Design review of a nanobody against a bacterial thioesterase

The starting design was a 113-residue nanobody that sat against a mostly helical surface of its target, a bacterial thioesterase. The effects described here come from a model of the structures, so poses and outcomes alike are unverified predictions.

Target sequence: MKNKEIKVRGYHLDQFGHVNNVRYPEMLEEARYHFFDQFPGFFSRVEKAGFYLPLTHISIHYKKSSFLDDILDIRTRIASLGETKVTIHQTISIKGTDRVILEADVVSVAVSIKTGKRASIEGDLRAELESIIQACGE

Starting nanobody: DVQLVESGGGLVQPGGSLRLSCAASESIAGIWLLAWYRQGPGEQRELVAVIFSDDGTMYADSVKGRFTISRDNAKNMVYLLMSNLRPEDTAVYYCNRGSKDPWGQGTQVTVSS

Computed backbone of the complex, before any changes:
């Protein structure tokens, strides 16, 4: 699966010439959309089945700074499936280097559209999520 | 319970082509996903290709660009067209709706000179 690439622009930077820490969550979100766009119709199939997958938790470990004109390479994978949770792991690195900028875990839960309550990830929904994991080889 | 029966396997030379068929006992039109898996000697079963209810597809990286999954709802058939076959594609191939249904007998594909 292809990673999301984002070039650092002046509007990303803080007064010290580093990417502002609050920009990274936006970049991570864009990369999650890019990841699921590689499985066309995924969100429509989930919604048609009566669920949605709101984000409930994001944990970010900032490791190194990034700078103007850096090309950020954002890797996204489904790290685990729990009873009701999907955990997505994301890494931002500088393209063409071993420089890791940050790592993040993003947790979503399955929620029934009809009841508004947390729902089990089972049946067809679980099968599709497992197929995504297997297709990515991770 | 949908029963799925695989066929079309055989012996083929490297670089050759083969089409596998999966016959379903019931209508497949509303089934969320149908997939091909394979298991090589001494290996775990692995995903090869998926087709979804909306005809979206997904492929393992090892077969992308070489294999094509398709279906014919009128005939209740799912197909796997395999092109440019390699010795590492040698395996028993299975059709399933994810890993939770009983597995069929599969169909053997052997790629050898």
């Amino acid at each position: 699966m292809k990673n999301k690439e984002i070039k650092v622009r002046g509007y990303h930077l803080d007064q010290f010439g580093h990417v502002n820490n609050v920009r990274y969550p936006e970049m991570l979100e864009e990369a999650r959309y890019h990841f699921f766009d590689q499985f066309p119709g995924f969100f429509s199939r989930v919604e048609k089945a009566g669920f949605y997958l709101p984000l409930t938790h994001i944990s970010i470990h900032y490791k190194k700074s990034s700078f103007l004109d850096d090309i950020l390479d954002i890797r996204t994978r489904i790290a685990s499936l729990g009873e009701t949770k999907v955990t997505i792991h994301q890494t931002i690195s500088i393209k063409g280097t071993d420089r890791v900028i940050l790592e993040a875990d993003v947790v979503s839960v399955a929620v029934s559209i009809k009841t508004g309550k947390r729902a089990s990830i089972e049946g067809d929904l679980r099968a599709e999520l497992e197929s995504i994991i297997q297709a990515c080889g991770e | 319970d949908v029963q799925l029966v695989e066929s079309g396997g055989g012996l083929v030379q490297p670089g050759g082509s083969l089409r596998l068929s999966c016959a379903a006992s019931e209508s497949i039109a509303g089934i969320w996903l149908l997939a091909w898996y394979r298991q090589g000697p001494g290996e775990q079963r692995e995903l090869v290709a998926v087709i979804f209810s909306d005809d979206g597809t997904m492929y393992a990286d090892s077969v992308k660009g070489r294999f094509t999954i398709s279906r014919d709802n009128a005939k209740n058939m799912v197909y796997l067209l395999m092109s440019n076959l390699r010795p590492e594609d040698t395996a028993v191939y299975y059709c399933n709706r994810g890993s939770k249904d009983p597995w069929g007998q599969g169909t053997q594909v052997t790629v050898s000179s």

Residues are numbered sequentially along each chain, without an antibody numbering scheme. In the binder's CDR1, Trp32 lay against the target's Arg45, Val46, Ala49, Asp124, Leu125 and Glu128, while Leu33 touched target Ala127 and Glu128. In CDR2, Phe52 rested on target Arg45 and Glu128, Asp54 formed a salt bridge with that arginine, and Met58 met target Phe39, Ser131, Ile132 and Ala135. Framework Leu47 covered target Ser131, Gln134 and Ala135. Each mutant was compared with the parent, meaning the best design up to that point.

The first mutant combined W32Y and D54L. Trp32 had hydrogen-bonded to target Glu128, and Asp54 had paired with target Arg45. The predicted effect on binding was strongly negative, and the model found no reliable pose. Leucine cannot form a salt bridge, which was a plausible cause, but this mutant alone could not separate the two edits.

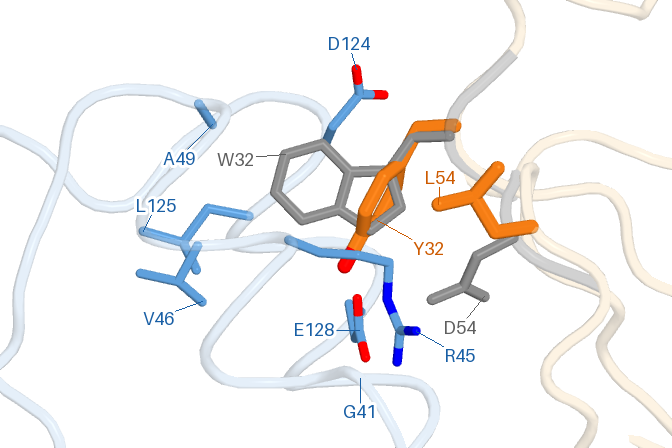
W32Y and D54L overlaid on the parent's pose near target Arg45 and Glu128, with old side chains gray, new ones orange and target residues blue. Only one of the repeated predictions is pictured each time, with dashes for its possible hydrogen bonds; the description keeps to bonds found in a majority of the models.

W32Y was then made alone, shrinking the ring that lay among target Arg45, Asp124, Glu128 and their nonpolar neighbors. The modelled association seemed to improve, and this mutant became the parent. Tyr32 gave up target Val46, Ala49 and Leu125 but kept the three charged residues and the hydrogen bond to Glu128. A smaller ring with a hydroxyl may have suited that polar setting better. The result also pointed to D54L as the problem in the earlier pair.

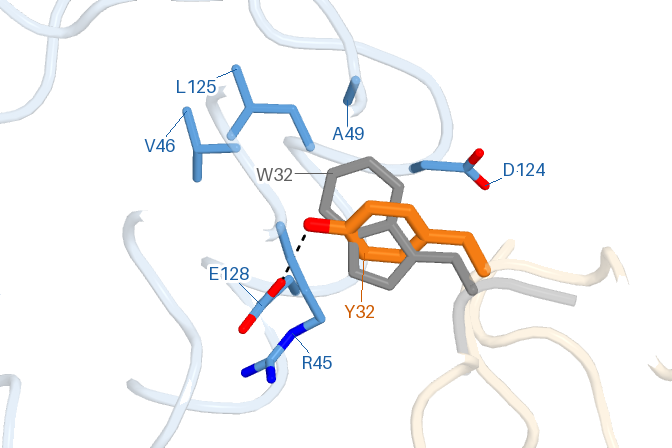
W32Y beside target Arg45, Asp124 and Glu128.

Next came L33M with G98H. Leu33 had touched target Ala127 and Glu128, and Gly98 in CDR3 had only grazed Ala127. In a word, the prediction was neutral, and neither edit was kept. Met33 reproduced the leucine's contacts, while His98 rested on Ala127 and hydrogen-bonded to target Asp124. The new bond brought no net gain, perhaps because it merely replaced bonds to water.

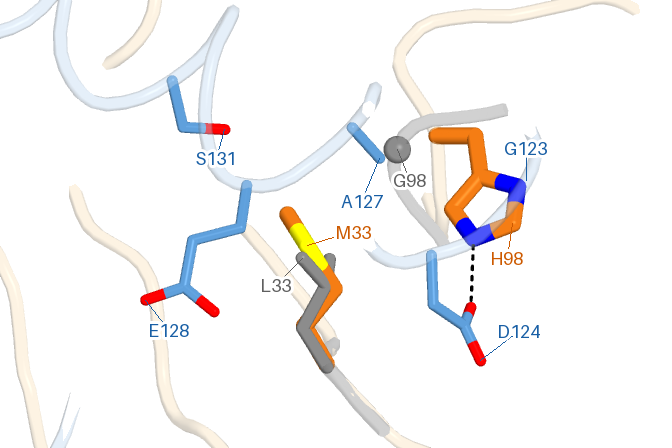
L33M and G98H near target Asp124, Ala127 and Glu128.

F52E put an acid in place of the CDR2 ring that rested on target Arg45 and Glu128. The edit was predicted to reduce affinity sharply, and no dependable pose emerged. Glutamate might have paired with the arginine, but it probably sacrificed a broad packing surface and brought a negative charge close to Glu128.

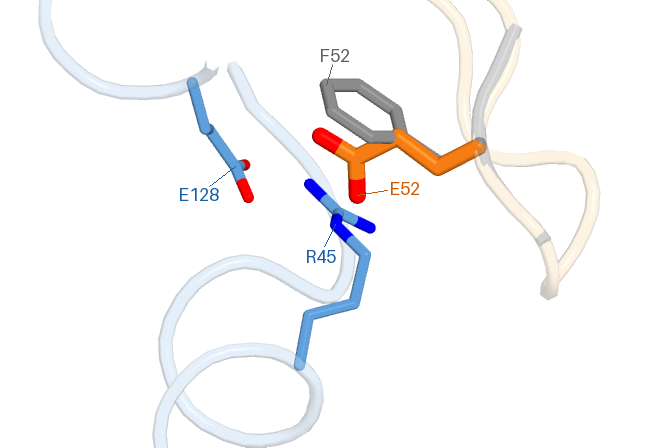
F52E overlaid on the parent's pose by target Arg45 and Glu128.

S99K lengthened a CDR3 residue that had no consistent contact with the target. In predicted binding, it was an improvement over the parent and was carried forward alongside Tyr32. Lys99 lay against target Gly123 and Asp124 and formed a salt bridge with the aspartate. Its long, flexible side chain apparently reached an acid that serine could not, without sacrificing an existing contact.

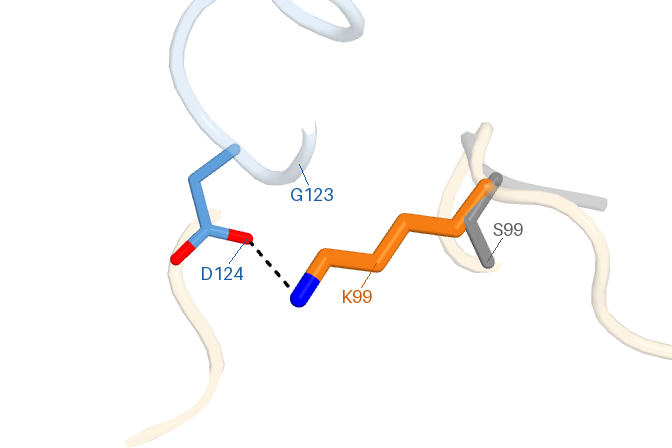
S99K with target Gly123 and Asp124.

Y32K placed a lysine where the tyrosine had touched target Arg45, Asp124 and Glu128. With it introduced, the computed affinity fell steeply, and the binder had no convincing pose. The nearby acids were evidently not enough to make a positive charge useful here. Lysine lacked the flat ring and may also have been repelled by Arg45.

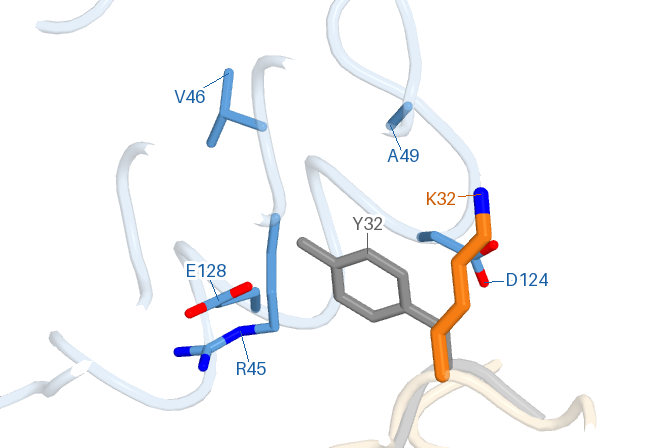
Y32K overlaid on the parent's pose among target Arg45, Asp124 and Glu128.

G98L added a branched, nonpolar side chain at the glycine that skimmed target Ala127. Its effect on predicted binding was strongly negative, with no trustworthy pose. Size alone was an unlikely reason, since histidine had been accommodated along with L33M. Leucine may have fitted poorly because it could offer no hydrogen bond to the polar surface around Ala127.

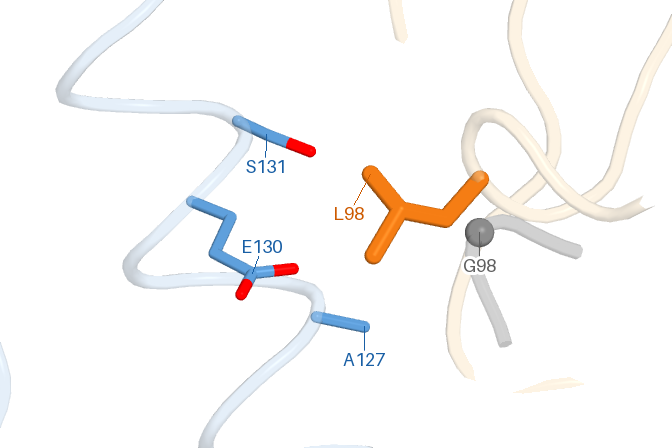
G98L near target Ala127, Glu130 and Ser131.

Y32F removed only the hydroxyl from the tyrosine that hydrogen-bonded to target Glu128. The modelled association seemed to deteriorate badly. Phe32 still touched target Arg45, Asp124 and Glu128, but the hydrogen bond was gone. Elsewhere, binder Leu33 lost Glu128, and binder Lys99 lost both target Gly123 and its salt bridge to Asp124. A new bond from binder Asp61 to the backbone of target Met1 did not compensate. Tryptophan and tyrosine can both donate a hydrogen bond, and that bond probably helped hold the surrounding contacts in register.

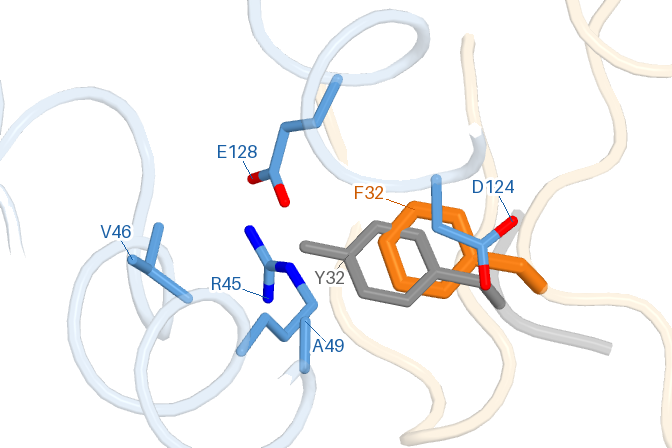
Y32F beside target Arg45, Asp124 and Glu128.

D54S swapped the aspartate paired with target Arg45 for a small, uncharged polar residue. The prediction could be summed up as much worse, and the model could not place the binder with confidence. This edit isolated position 54 and suggested that polarity was insufficient there, with Arg45 needing a negatively charged partner.

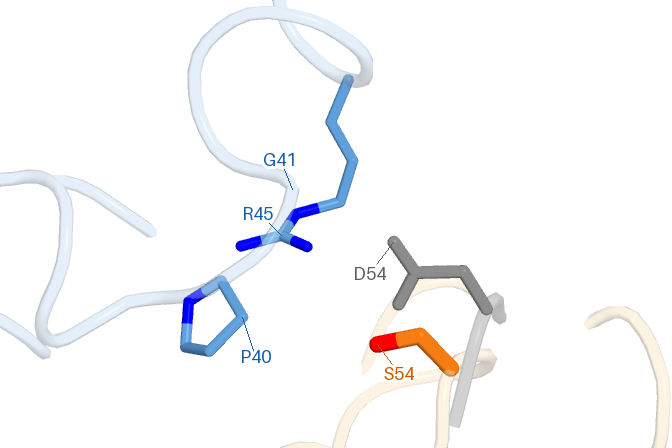
D54S near target Pro40, Gly41 and Arg45.

Y32R and D54Y together replaced the binder's hydrogen-bonding ring at target Glu128 and its acid at target Arg45. Incorporating them was predicted to cut affinity severely, and no reliable pose remained. The mutant lost a salt bridge and put a positive charge near Arg45, either of which might have been enough.

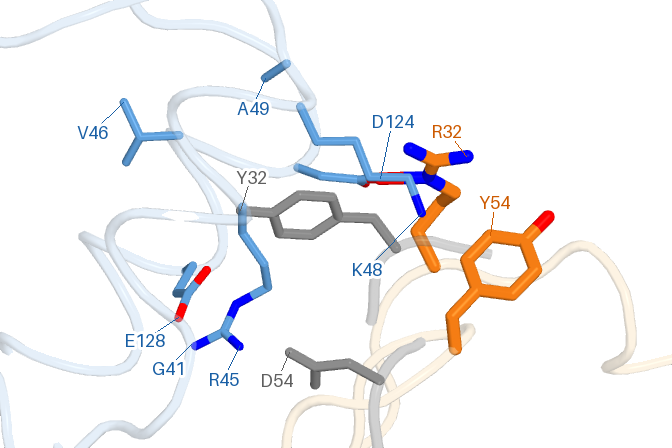
Y32R and D54Y around target Arg45, Asp124 and Glu128.

L33K was paired with D54W. The leucine had rested on target Ala127 and Glu128, and the aspartate on target Arg45. In modelled binding, the pair was a long step backward from the parent and yielded no settled pose. Losing the acid could have accounted for that, so the mutant said little about lysine at position 33.

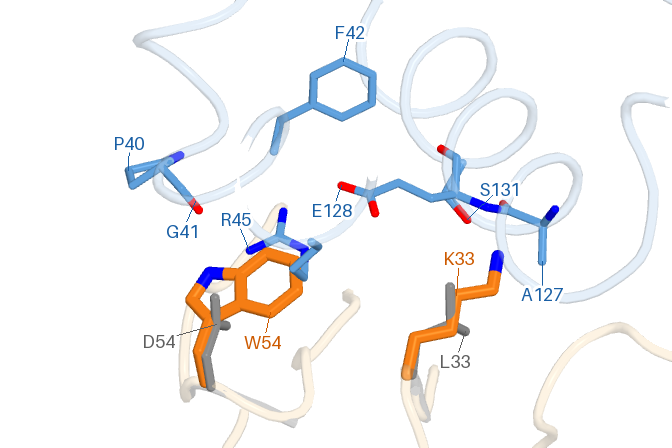
L33K and D54W overlaid on the parent's pose near target Arg45, Ala127 and Glu128.

F52S trimmed the ring lying on target Arg45 and Glu128 to a short polar side chain. The predicted affinity dropped sharply, again without a credible pose. Serine added no charge, so repulsion could not explain both substitutions at this position. The likelier common cause was loss of the ring's packing against those long target side chains.

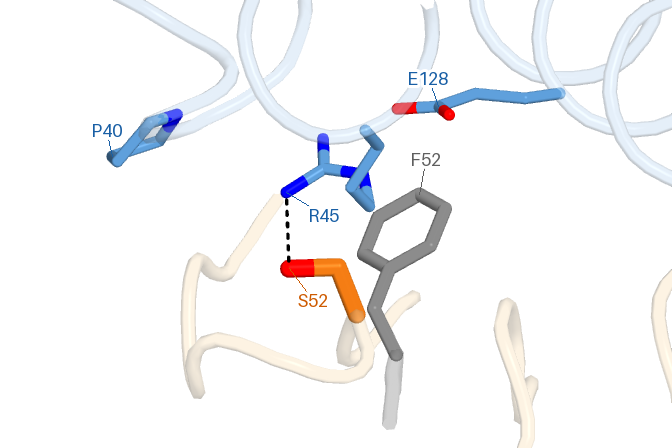
F52S near target Pro40, Arg45 and Glu128.

Y32L offered an aliphatic side chain in place of the ring that touched target Arg45, Asp124 and Glu128. The computed effect on binding was heavily negative, and the pose was left uncertain. Leucine had neither a flat face nor a hydrogen-bond donor in its side chain, and the position appeared to need both.

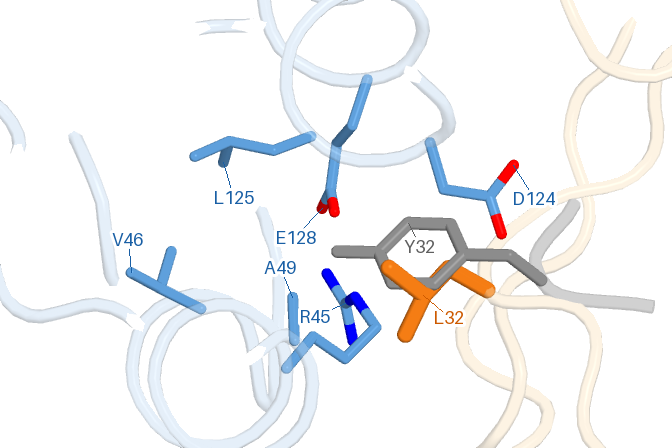
Y32L among target Arg45, Val46, Asp124 and Glu128.

Y59N and G98Y changed two peripheral residues, CDR2 Tyr59, which brushed target Ala135, and Gly98, which brushed target Ala127. The predicted association seemed to weaken, and the parent was retained. Tyr98 lay on target Ala127 and Glu130 and hydrogen-bonded to the latter, while Asn59 only skimmed target Met1 and Ala135. Binder Asp61 gained hydrogen bonds to the backbone of both. However, binder Leu33 lost target Glu128, and Lys99 lost target Gly123 and the Asp124 salt bridge. The binder seemed to have shifted, trading useful contacts for less valuable ones, though neither edit could be singled out.

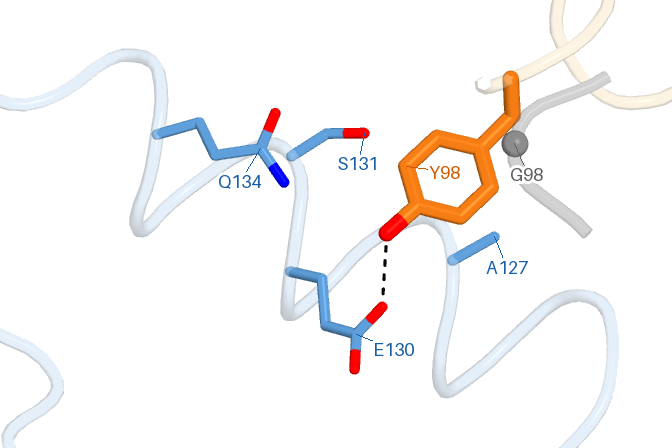
G98Y near target Ala127, Glu130 and Gln134.

A29Y in CDR1 and G56N in CDR2 altered two residues that had made no lasting contact with the target. The prediction, in a word, was better, and both edits passed into the new parent. Asn56 settled against target Pro40 and hydrogen-bonded to its backbone, whereas Tyr29 still made no stable contact. A short amide is well suited to an exposed loop backbone, which made Asn56 the more obvious explanation, but neither edit was tested alone.

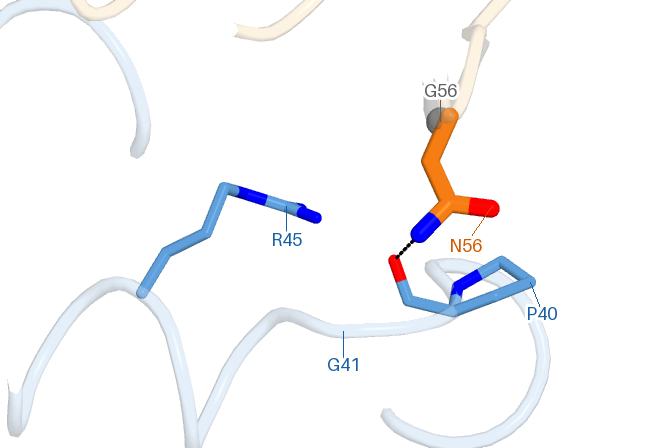
G56N beside target Pro40, Gly41 and Arg45.

M58I put a branched side chain where methionine had spanned target Phe39, Ser131, Ile132 and Ala135. It was predicted to leave affinity about the same and was not adopted. Ile58 kept only Phe39. The lost contacts did not explain the unchanged result, unless methionine's reach to the other residues had been worth little.

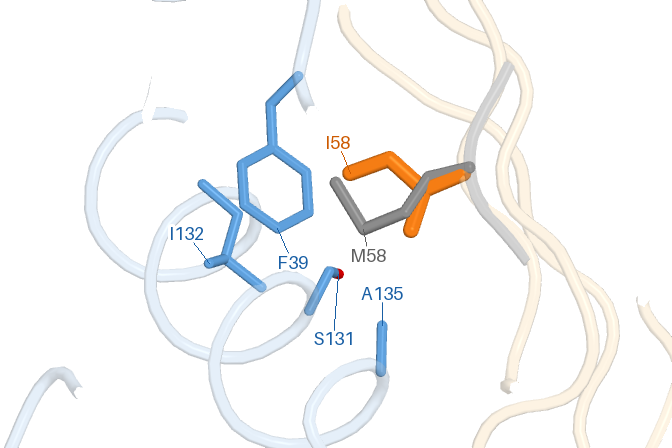
M58I with target Phe39, Ser131, Ile132 and Ala135.

Y32F and D54N made two conservative changes, to the tyrosine bonded to target Glu128 and the aspartate paired with target Arg45. In expected binding, this was a major step back from the parent, and no firm pose was found. Both edits preserved shape while removing a hydroxyl or a charge. Y32F had been very damaging alone, so the cost of asparagine could not be judged.

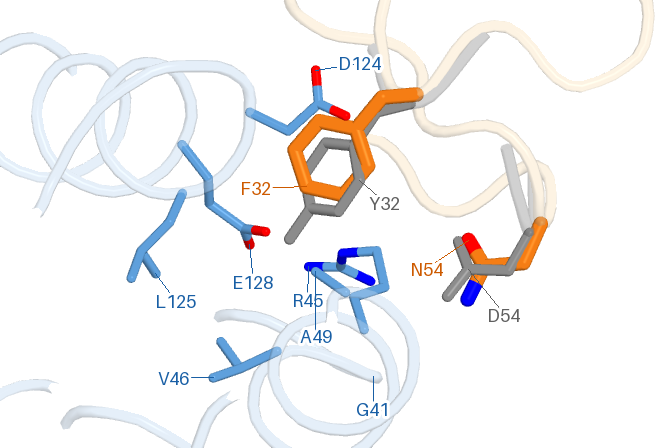
Y32F and D54N overlaid on the parent's pose near target Arg45 and Glu128.

L34I exchanged one aliphatic residue for its isomer at a CDR1 position with no regular target contact. The predicted affinity held steady, and the parent stayed as it was. Ile34 likewise stayed clear of the target, as might be expected of a mild change outside the interface.

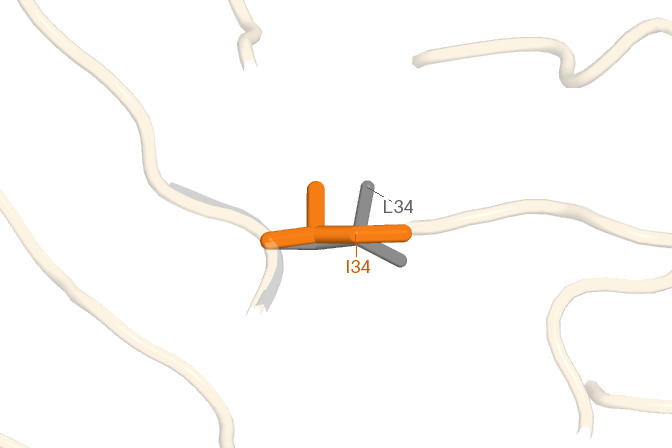
L34I, with no target residue close enough to be drawn.

The best design overall carried A29Y, W32Y, G56N and S99K. It was predicted to bind far better than the starting design, with a confidently modelled interface in which binder Leu47 also made a backbone hydrogen bond to target Gln134.

Final nanobody: DVQLVESGGGLVQPGGSLRLSCAASESIYGIYLLAWYRQGPGEQRELVAVIFSDDNTMYADSVKGRFTISRDNAKNMVYLLMSNLRPEDTAVYYCNRGKKDPWGQGTQVTVSS

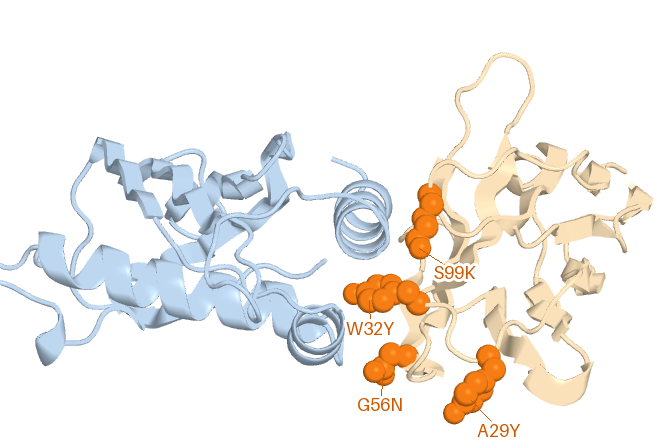
The whole final complex, with the target pale blue, the binder pale orange and the side chains that differ from the start as orange spheres.

The predictions favor a binder built around the target's Arg45, Asp124 and Glu128. Binder position 32 needs an aromatic ring that can donate a hydrogen bond to Glu128, with tyrosine preferred to tryptophan. Phe52 should stay to pack on Arg45 and Glu128, and Asp54 to pair with Arg45. At the edges, the model favors Lys99 reaching target Asp124 and probably Asn56 at the backbone of target Pro40, although Asn56 was only tested with Tyr29. Nonpolar side chains at binder positions 33, 47 and 58 complete the interface, with some apparent latitude at 33 and 58. The changes to avoid are removing the ring or the donor at 32, putting a small or acidic residue at 52, neutralizing 54 and placing leucine at 98. New peripheral contacts are not expected to pay if they displace the Lys99 salt bridge or the contacts around Glu128.